Q: The target is 2-amino-4-hydroxy-6-hydroxymethyldihydropteridine pyrophosphokinase from Alphaproteobacteria: MIAIGANLRAPGLGPLTSRPALASLRLARAGLRPERLSRLYCARPWPAGLGPAYVNAVALVRSRLAPPVILGRLLEIERAFGRRRRRRNDPRTLDLDLLAAGTTVTGETCDPVLPHPTLHDRAFVLRPLLDVCPRWRHPVQASPLSVLLARVSRPGDTWAWKRSTRRRKGAFRLKTR

The starting design is a 75-residue minibinder: MDEDFEDALDRAEDWAQAFRDALKGEPSDGENYNETFYIDFVLPDDPDGVIRFRYDIYKTDDPDDVRVDVYVDPA

Modelled complex:
């Protein structure tokens, strides 16, 4: 399971809501083709500040690669986005996190640490996780996602992004051919 | 359920727009981009059920020529 986030607007890269889509294409080319995608979510910075809203999604990827190999590929994708900014301490325009690999549990000194050490504390991770793997249970916390989310959720912390309110019937048509 | 199907379509449309926005205005590496993806959206009322969509994504060397077609993939 891979978390996709972005919080930095950048000229020439399009809107923040397109970043998870671009990341999904890069993941596919890296041999980490998404099979499921969450909704696109917006999140407020925490603690409540004046920082820009975050865009988050989660991808479910089927892979036989070992977690350190997967992490290496995620870092290469992130670096490609970071180098476009040309600033030494530039905030990332794209964050990719390896959240979990099946039921694998690694030690706190491993690279990567699995499950991701803070995933259970983040509503902006747990809400999209519910979209892609609603029956997933945290292998260390021994808890379903609904229980984890209930511990951390707050009003207005995270919401699904929508192109147009109440425009479902006019905004999209299936192609029949 | 019709509401589950409409929810899945709404998600599929949001991602189709996100793909179009991600590719618009950015030139490719000098080659046409033509990819097919299969994405499953889990049903809100049935955590074991999915609706599968096929995305056909086209981009030519014209930066304004981006097309994303979405189809329901048969079960």
């Amino acid at each position: 399971m891979i978390a996709i986030g972005a919080n930095l607007r950048a000229p020439g890269l399009g809107p923040l809501t397109s970043r998870p889509a671009l990341a999904s294409l890069r993941l596919a080319r890296a041999g980490l083709r998404p099979e499921r995608l969450s909704r696109l979510y917006c999140a407020r910075p925490w603690p409540a500040g004046l920082g820009p809203a975050y865009v988050n999604a989660v991808a479910l990827v089927r892979s036989r690669l070992a977690p350190p190999v997967i992490l290496g590929r995620l870092l290469e994708i992130e670096r490609a986005f970071g180098r476009r900014r040309r600033r030494r301490n530039d905030p990332r325009t794209l964050d990719l996190d390896l959240l979990a690999a099946g039921t694998t549990v690694t030690g706190e000194t491993c690279d990567p640490v699995l499950p991701h050490p803070t995933l259970h504390d983040r509503a902006f991770v747990l809400r999209p996780l519910l979209d892609v793997c609603p029956r997933w249970r945290h292998p260390v916390q021994a808890s379903p996602l609904s229980v984890l989310l209930a511990r951390v959720s707050r009003p207005g912390d995270t919401w699904a992004w929508k192109r147009s309110t109440r425009r479902r019937k006019g905004a999209f048509r299936l192609k029949t051919r | 359920m019709d509401e589950d199907f409409e929810d899945a379509l709404d998600r599929a449309e949001d991602w189709a727009q996100a793909f179009r926005d991600a590719l618009k205005g950015e030139p490719s590496d000098g080659e046409n981009y033509n990819e097919t993806f299969y994405i499953d959206f889990v049903l809100p009322d049935d955590p074991d059920g999915v609706i599968r969509f096929r995305y056909d994504i086209y981009k030519t060397d014209d930066p304004d020529d981006v097309r994303v077609d979405v189809y329901v993939d048969p079960a």

Where does it sit?

A: Its first helix and first strand lie against a hydrophobic patch that includes target Ala21, Leu22, Leu25, Leu37 and Leu40, bordered by arginines. All structures and binding effects here, however plausible, are computed rather than measured.

Q: Each round mutates the best design so far, the parent. The first combines Glu13Trp, Asp40Lys and Phe41Ile. Binder Glu13 salt-bridges target Arg163 and touches Phe172, binder Asp40 pairs backbones with target Glu35, and binder Phe41 rests on target Leu37. What happens to the interaction?

A: Nothing notable; it is predicted to hold. The tryptophan meets target Arg167, Ala171 and Phe172, the lysine keeps the backbone hydrogen bond, and the isoleucine makes no lasting contact. New salt bridges from binder Glu6 and Asp10 to target Arg167 may offset the losses.

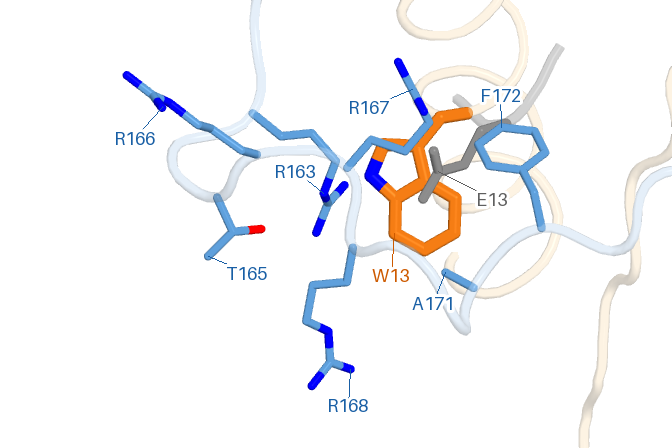
Glu13Trp, with the old side chain gray, the new one orange, and target residues including Arg163, Arg167 and Phe172 blue. Each close-up shows one of several predicted models, with close polar atoms joined by dashes; the text follows the consensus of the predictions, so the two can differ.

Q: Binder Asp14, on the first helix, leans on target Trp161. Is the Asp14Glu variant stronger or weaker than the parent?

A: Neither; it is modelled about on par. The longer side chain gains a salt bridge to target Arg163, as does binder Asp21, while binder Glu13 loses its own. The charge pairing seems mostly rearranged.

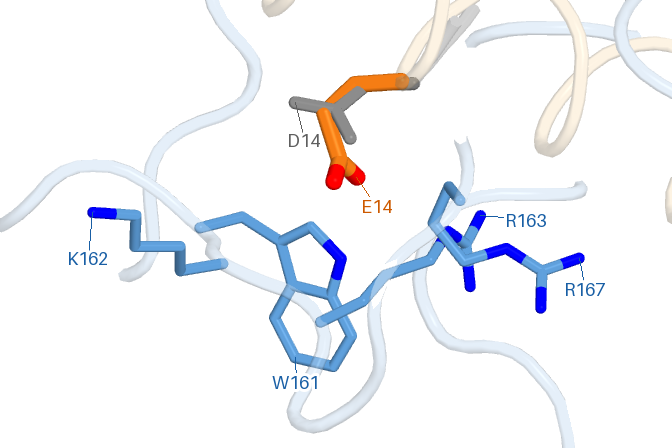
Asp14Glu beside target Trp161, Lys162, Arg163 and Arg167.

Q: Consider Ile39Arg. This strand isoleucine sits against target Pro34 and Leu37. Does the mutation raise, lower or preserve binding?

A: It lowers predicted binding sharply. The arginine keeps target Leu37 but loses Pro34. A charge is probably costly in this hydrophobic spot, especially on so basic a target.

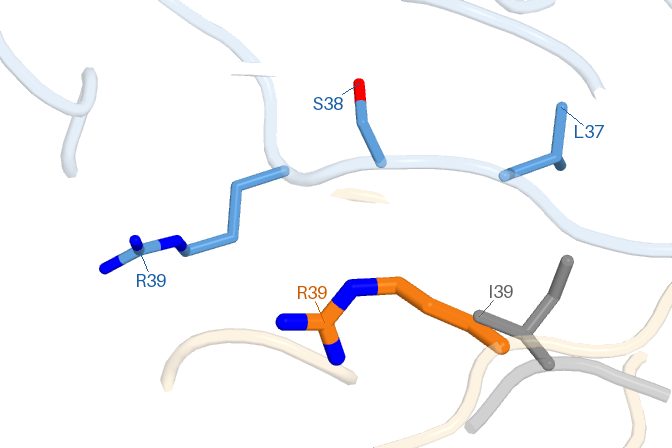
Ile39Arg near target Leu37, Ser38 and Arg39, with the old binder laid onto the new pose.

Q: Binder Glu26, in a loop, only grazes target Gly12. What does Glu26Ala do?

A: The computed interaction holds. Alanine grazes the same glycine, suggesting that the glutamate contributes little here.

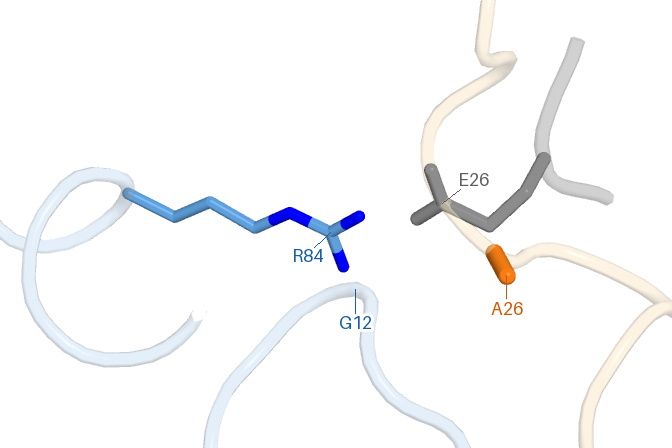
Glu26Ala with target Gly12 and Arg84.

Q: Binder Ala22, late in the first helix, touches target Ser18 and Leu22. Does Ala22Leu make a stronger or weaker binder?

A: Stronger, by prediction, and it becomes the parent. The new leucine reaches target Leu13, Ala21 and Leu22, while binder Pro27 gains contact with target Pro11 and a backbone hydrogen bond to Gly12. Wider hydrophobic coverage and the engaged loop plausibly outweigh some packing lost by binder Trp15 and Leu23.

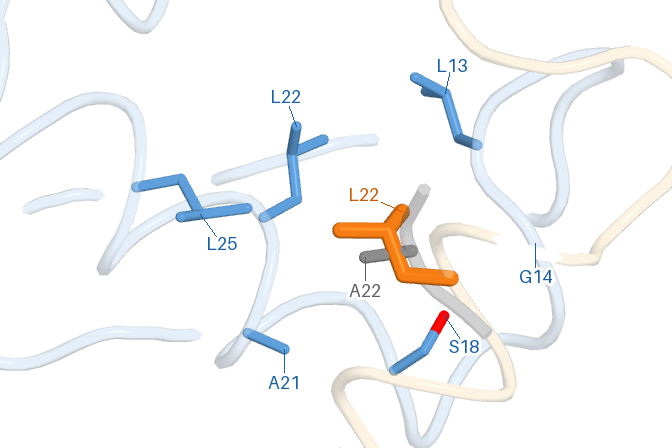
Ala22Leu among target Leu13, Ser18, Ala21 and Leu22.

Q: Take Arg11Pro, Arg20Lys and Tyr38Trp together. Binder Arg11 lies against target Arg39 despite their like charges, binder Arg20 has no steady partner, and binder Tyr38 brushes target Pro34 and Glu35. Does binding rise, fall or stay?

A: It is predicted to fall steeply. The proline still touches target Arg39 and the other two make glancing contacts, but the pose shifts and binder Asp14 loses its salt bridge to target Lys162. Proline may distort the helix, though this round cannot isolate it.

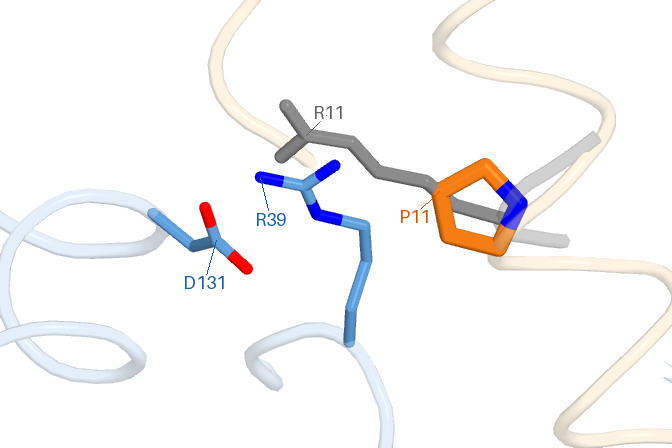
Arg11Pro with target Arg39 and Asp131.

Q: Binder Ser28, in the loop, skims target Gly12. How does Ser28Ala affect the interaction?

A: Hardly at all, as modelled. Alanine skims target Gly12 and Leu13. The loop loses its backbone hydrogen bonds to that glycine, so they may be worth little.

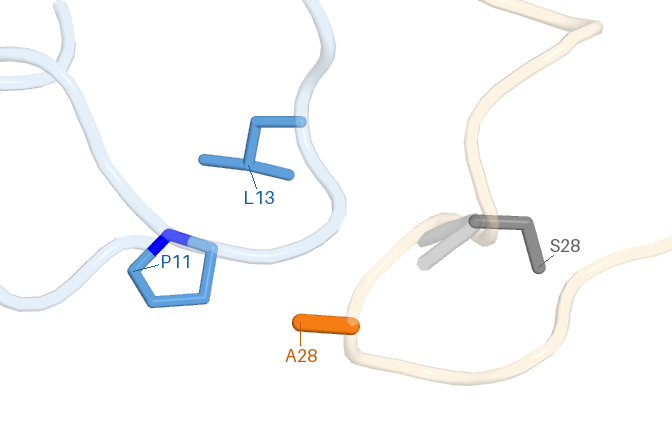
Ser28Ala near target Pro11 and Leu13, with the old binder laid onto the new pose.

Q: Now Arg11Trp, Leu22Thr and Val70Tyr. Binder Arg11 meets target Arg39, and binder Leu22 covers target Leu13, Ala21 and Leu22. Binder Val70, on the third strand, touches target Leu174 and pairs backbones with Lys175. Stronger or weaker?

A: Weaker, in the prediction. The tryptophan contacts target Ser38, Arg39 and Asp131, the threonine hydrogen-bonds to the backbone of target Ser18 but leaves Leu13, and the tyrosine makes only faint contacts. The pose shifts, and binder Asp14 again loses target Lys162. These losses may outweigh the gains, with no single mutation clearly responsible.

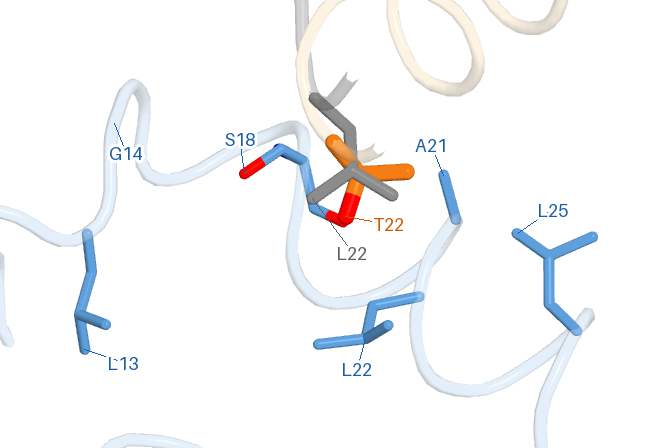
Leu22Thr among target Leu13, Ser18, Ala21 and Leu22.

Q: Consider Asp10Glu, Leu22Tyr and Asp40Pro. Binder Asp10, in the helix, bridges target Lys162 and Arg163, binder Leu22 covers the same patch, and binder Asp40 bonds to the backbone of target Glu35. Is binding raised, lowered or preserved?

A: Predicted binding is greatly lowered. The salt bridges from binder positions 10 and 14 vanish, the tyrosine lies on target Leu22 and Leu25, and the proline touches target Arg36. Proline lacks an amide hydrogen, which likely explains the missing backbone bond, but all three mutations may contribute to the drop.

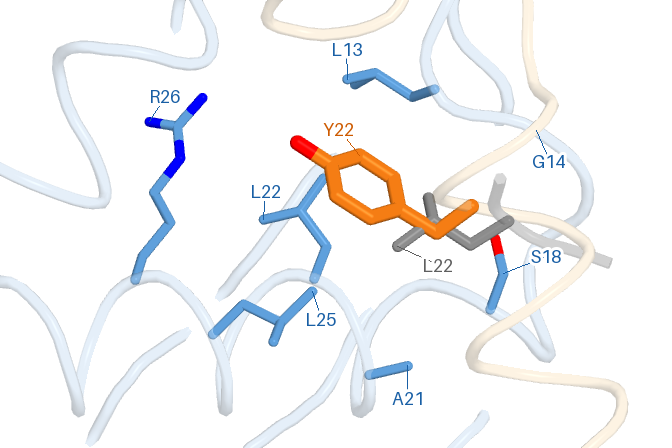
Leu22Tyr with target Leu13, Ala21, Leu22 and Leu25.

Q: Binder Ala18, in the helix, lightly touches target Thr17, Ser18, Ala21 and Leu40. What does Ala18Leu do to the interaction?

A: It loosens the modelled interaction severely. No reliable pose emerges, so contacts cannot explain why. The larger side chain may be hard to accommodate in this parent.

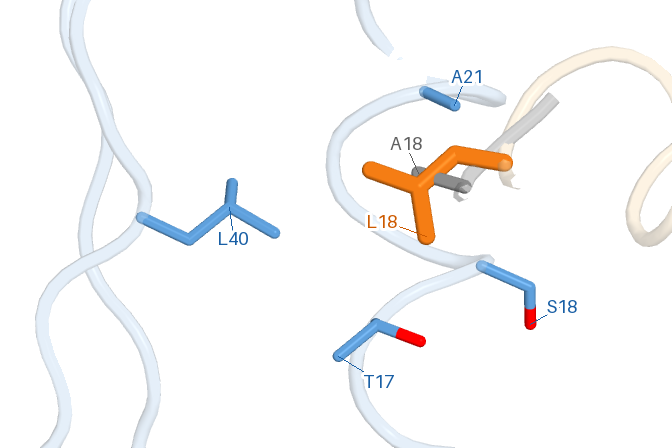
Ala18Leu with target Thr17, Ser18, Ala21 and Leu40.

Q: Binder Trp15 nestles among target Pro20, Leu37, Leu40 and Ala57, hydrogen-bonding to the backbone of Ser38. Is Trp15His stronger or weaker?

A: It is expected to be far weaker, and its placement is uncertain. The smaller, more polar histidine probably cannot fill that hydrophobic pocket.

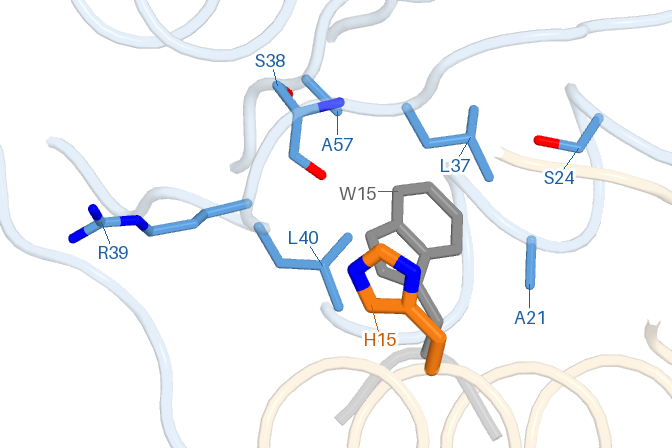
Trp15His laid onto the earlier design's pose, near target Leu37, Ser38, Leu40 and Ala57.

Q: Take Leu22Ala, Phe37Leu and Val72Pro. Binder Leu22 contacts target Leu13, Ala21 and Leu22. On the strands, binder Phe37 rests on target Leu25, Ala28 and Arg33, and binder Val72 grazes target Leu174 and Lys175. Do they raise, lower or preserve binding?

A: They raise predicted binding, and all three carry forward. The alanine returns to target Ser18 and Leu22, the leucine only brushes the phenylalanine's old partners, and the proline has no stable contact. Binder Trp15 regains target Ala21, and binder Asp14 settles against target Arg163. Perhaps the helix seats better, but the contacts leave the gain largely unexplained. Since leucine alone beat alanine at binder position 22, the accompanying mutations probably matter.

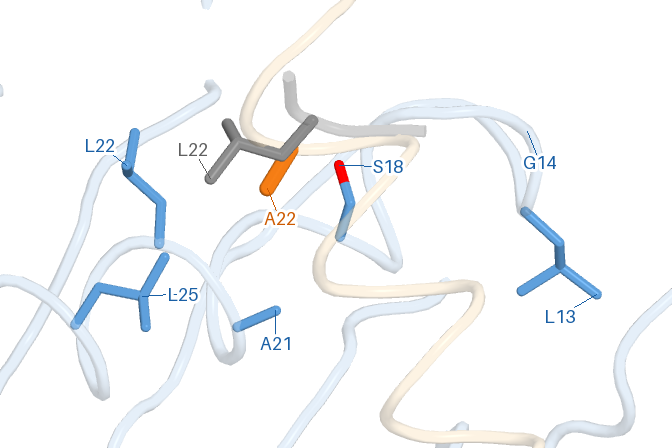
Leu22Ala among target Leu13, Ser18, Ala21 and Leu22.

Q: Next are Glu31Pro, Asn32Pro and Glu35Asp. In the binder's loop, Glu31 salt-bridges target Arg29 and Asn32 bonds to it through the backbone. Binder Glu35 bridges target Arg29 and Arg33. What becomes of the interaction?

A: It holds in the prediction, and the parent stays. Neither proline engages the target, and the aspartate keeps only target Arg33. Those links to target Arg29 appear dispensable.

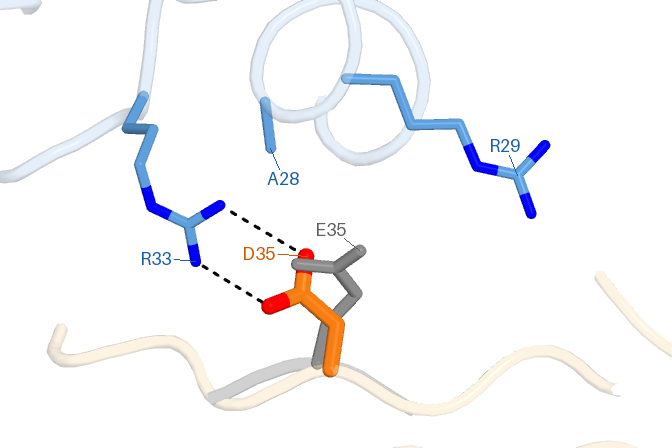
Glu35Asp beside target Ala28, Arg29 and Arg33.

Q: What about Ala18Leu, Lys24Arg and Tyr71Ser? Binder Ala18 now grazes target Ala21 and Leu40, while binder Lys24 and Tyr71 have no steady partners. Stronger or weaker?

A: Stronger, as computed, making this the parent. The leucine fits against target Ser18, Leu40 and Trp161, the other two remain unengaged, and binder Ala22 gains a backbone hydrogen bond to target Ser18. Added hydrophobic packing is a plausible cause, though not isolated. Ala18Leu alone fared very badly in an earlier parent, so its effect seems to depend on the surrounding sequence, perhaps on having the small alanine back at binder position 22, one turn away.

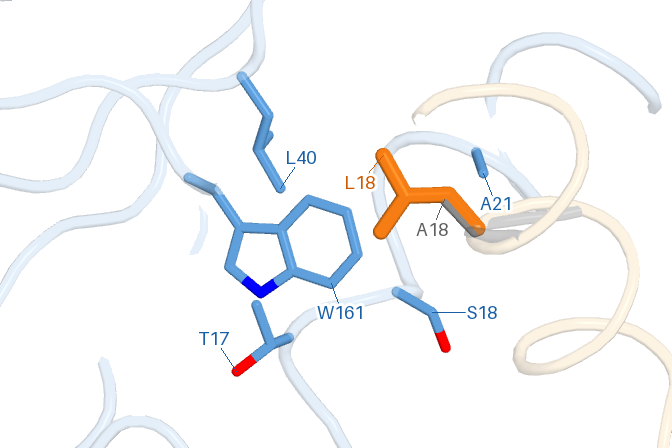
Ala18Leu with target Ser18, Ala21, Leu40 and Trp161.

Q: Consider Gln17Thr, where the helical glutamine lies against target Arg163. Does binding go up, go down or hold?

A: Predicted binding is preserved. Threonine keeps target Arg163 and adds Trp161, apparently too small a gain to matter.

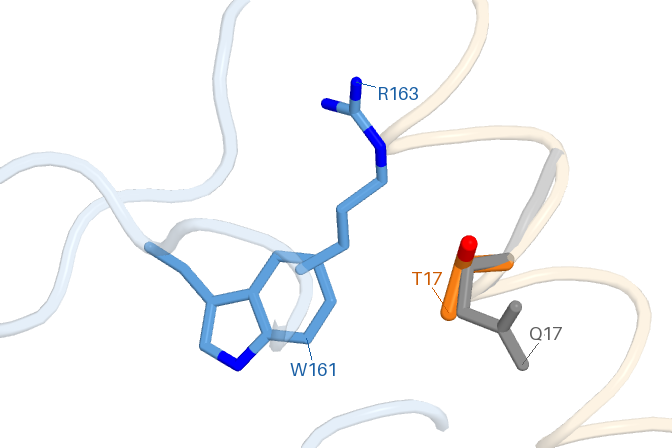
Gln17Thr beside target Trp161 and Arg163.

Q: Now Phe19Met, Asn34Arg and Asp40Asn. Binder Phe19 covers target Ala21 and Leu25, binder Asn34 skims target Arg29, and binder Asp40 pairs backbones with target Glu35. What do they do to the interaction?

A: Nothing notable is predicted. The methionine keeps only target Leu25, the arginine's backbone bonds to target Arg29, and the asparagine retains the pairing while adding a side-chain bond to the same backbone. Small gains and losses may cancel.

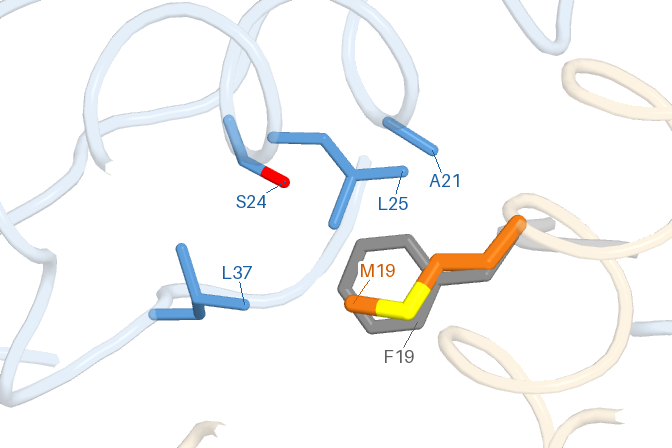
Phe19Met near target Ala21, Ser24, Leu25 and Leu37.

Q: Which design comes out best overall?

A: The one carrying Ala18Leu, Lys24Arg, Phe37Leu, Tyr71Ser and Val72Pro. It is predicted to bind far better than the start, with a confidently modelled interface: MDEDFEDALDRAEDWAQLFRDALRGEPSDGENYNETLYIDFVLPDDPDGVIRFRYDIYKTDDPDDVRVDVSPDPA

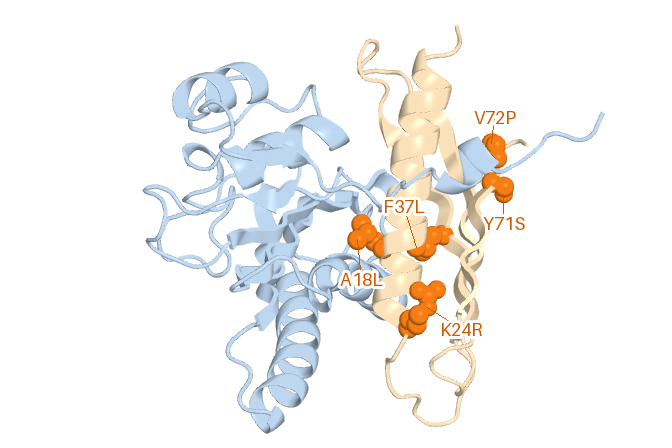
The final complex, with the target pale blue, the binder pale orange and side chains that differ from the start as orange spheres.

Q: So what does this target want from a binder?

A: The predictions favor a hydrophobic center. Binder Trp15 supplies a large ring against target Ala21, Leu37 and Ala57, and binder Ile39 a nonpolar side chain against target Pro34 and Leu37. Binder position 19 covers target Leu25 with phenylalanine or, in one combination, methionine. Leucine appears in improved designs at binder position 18 or 22, with alanine at the other.

Around that center they favor acidic residues: binder Asp10 and Asp14 facing target Lys162 and Arg163, with binder Asp7, Glu35 and Asp48 meeting other target arginines. Binder position 40 seems to need its backbone bond to target Glu35 more than a particular side chain, and the loop after the first helix is tolerant.

They argue against histidine at binder position 15, arginine at 39, and leucine at both 18 and 22. Less certainly, since other mutations came along, they also disfavor proline at 11 in the helix or at 40 in the pairing strand.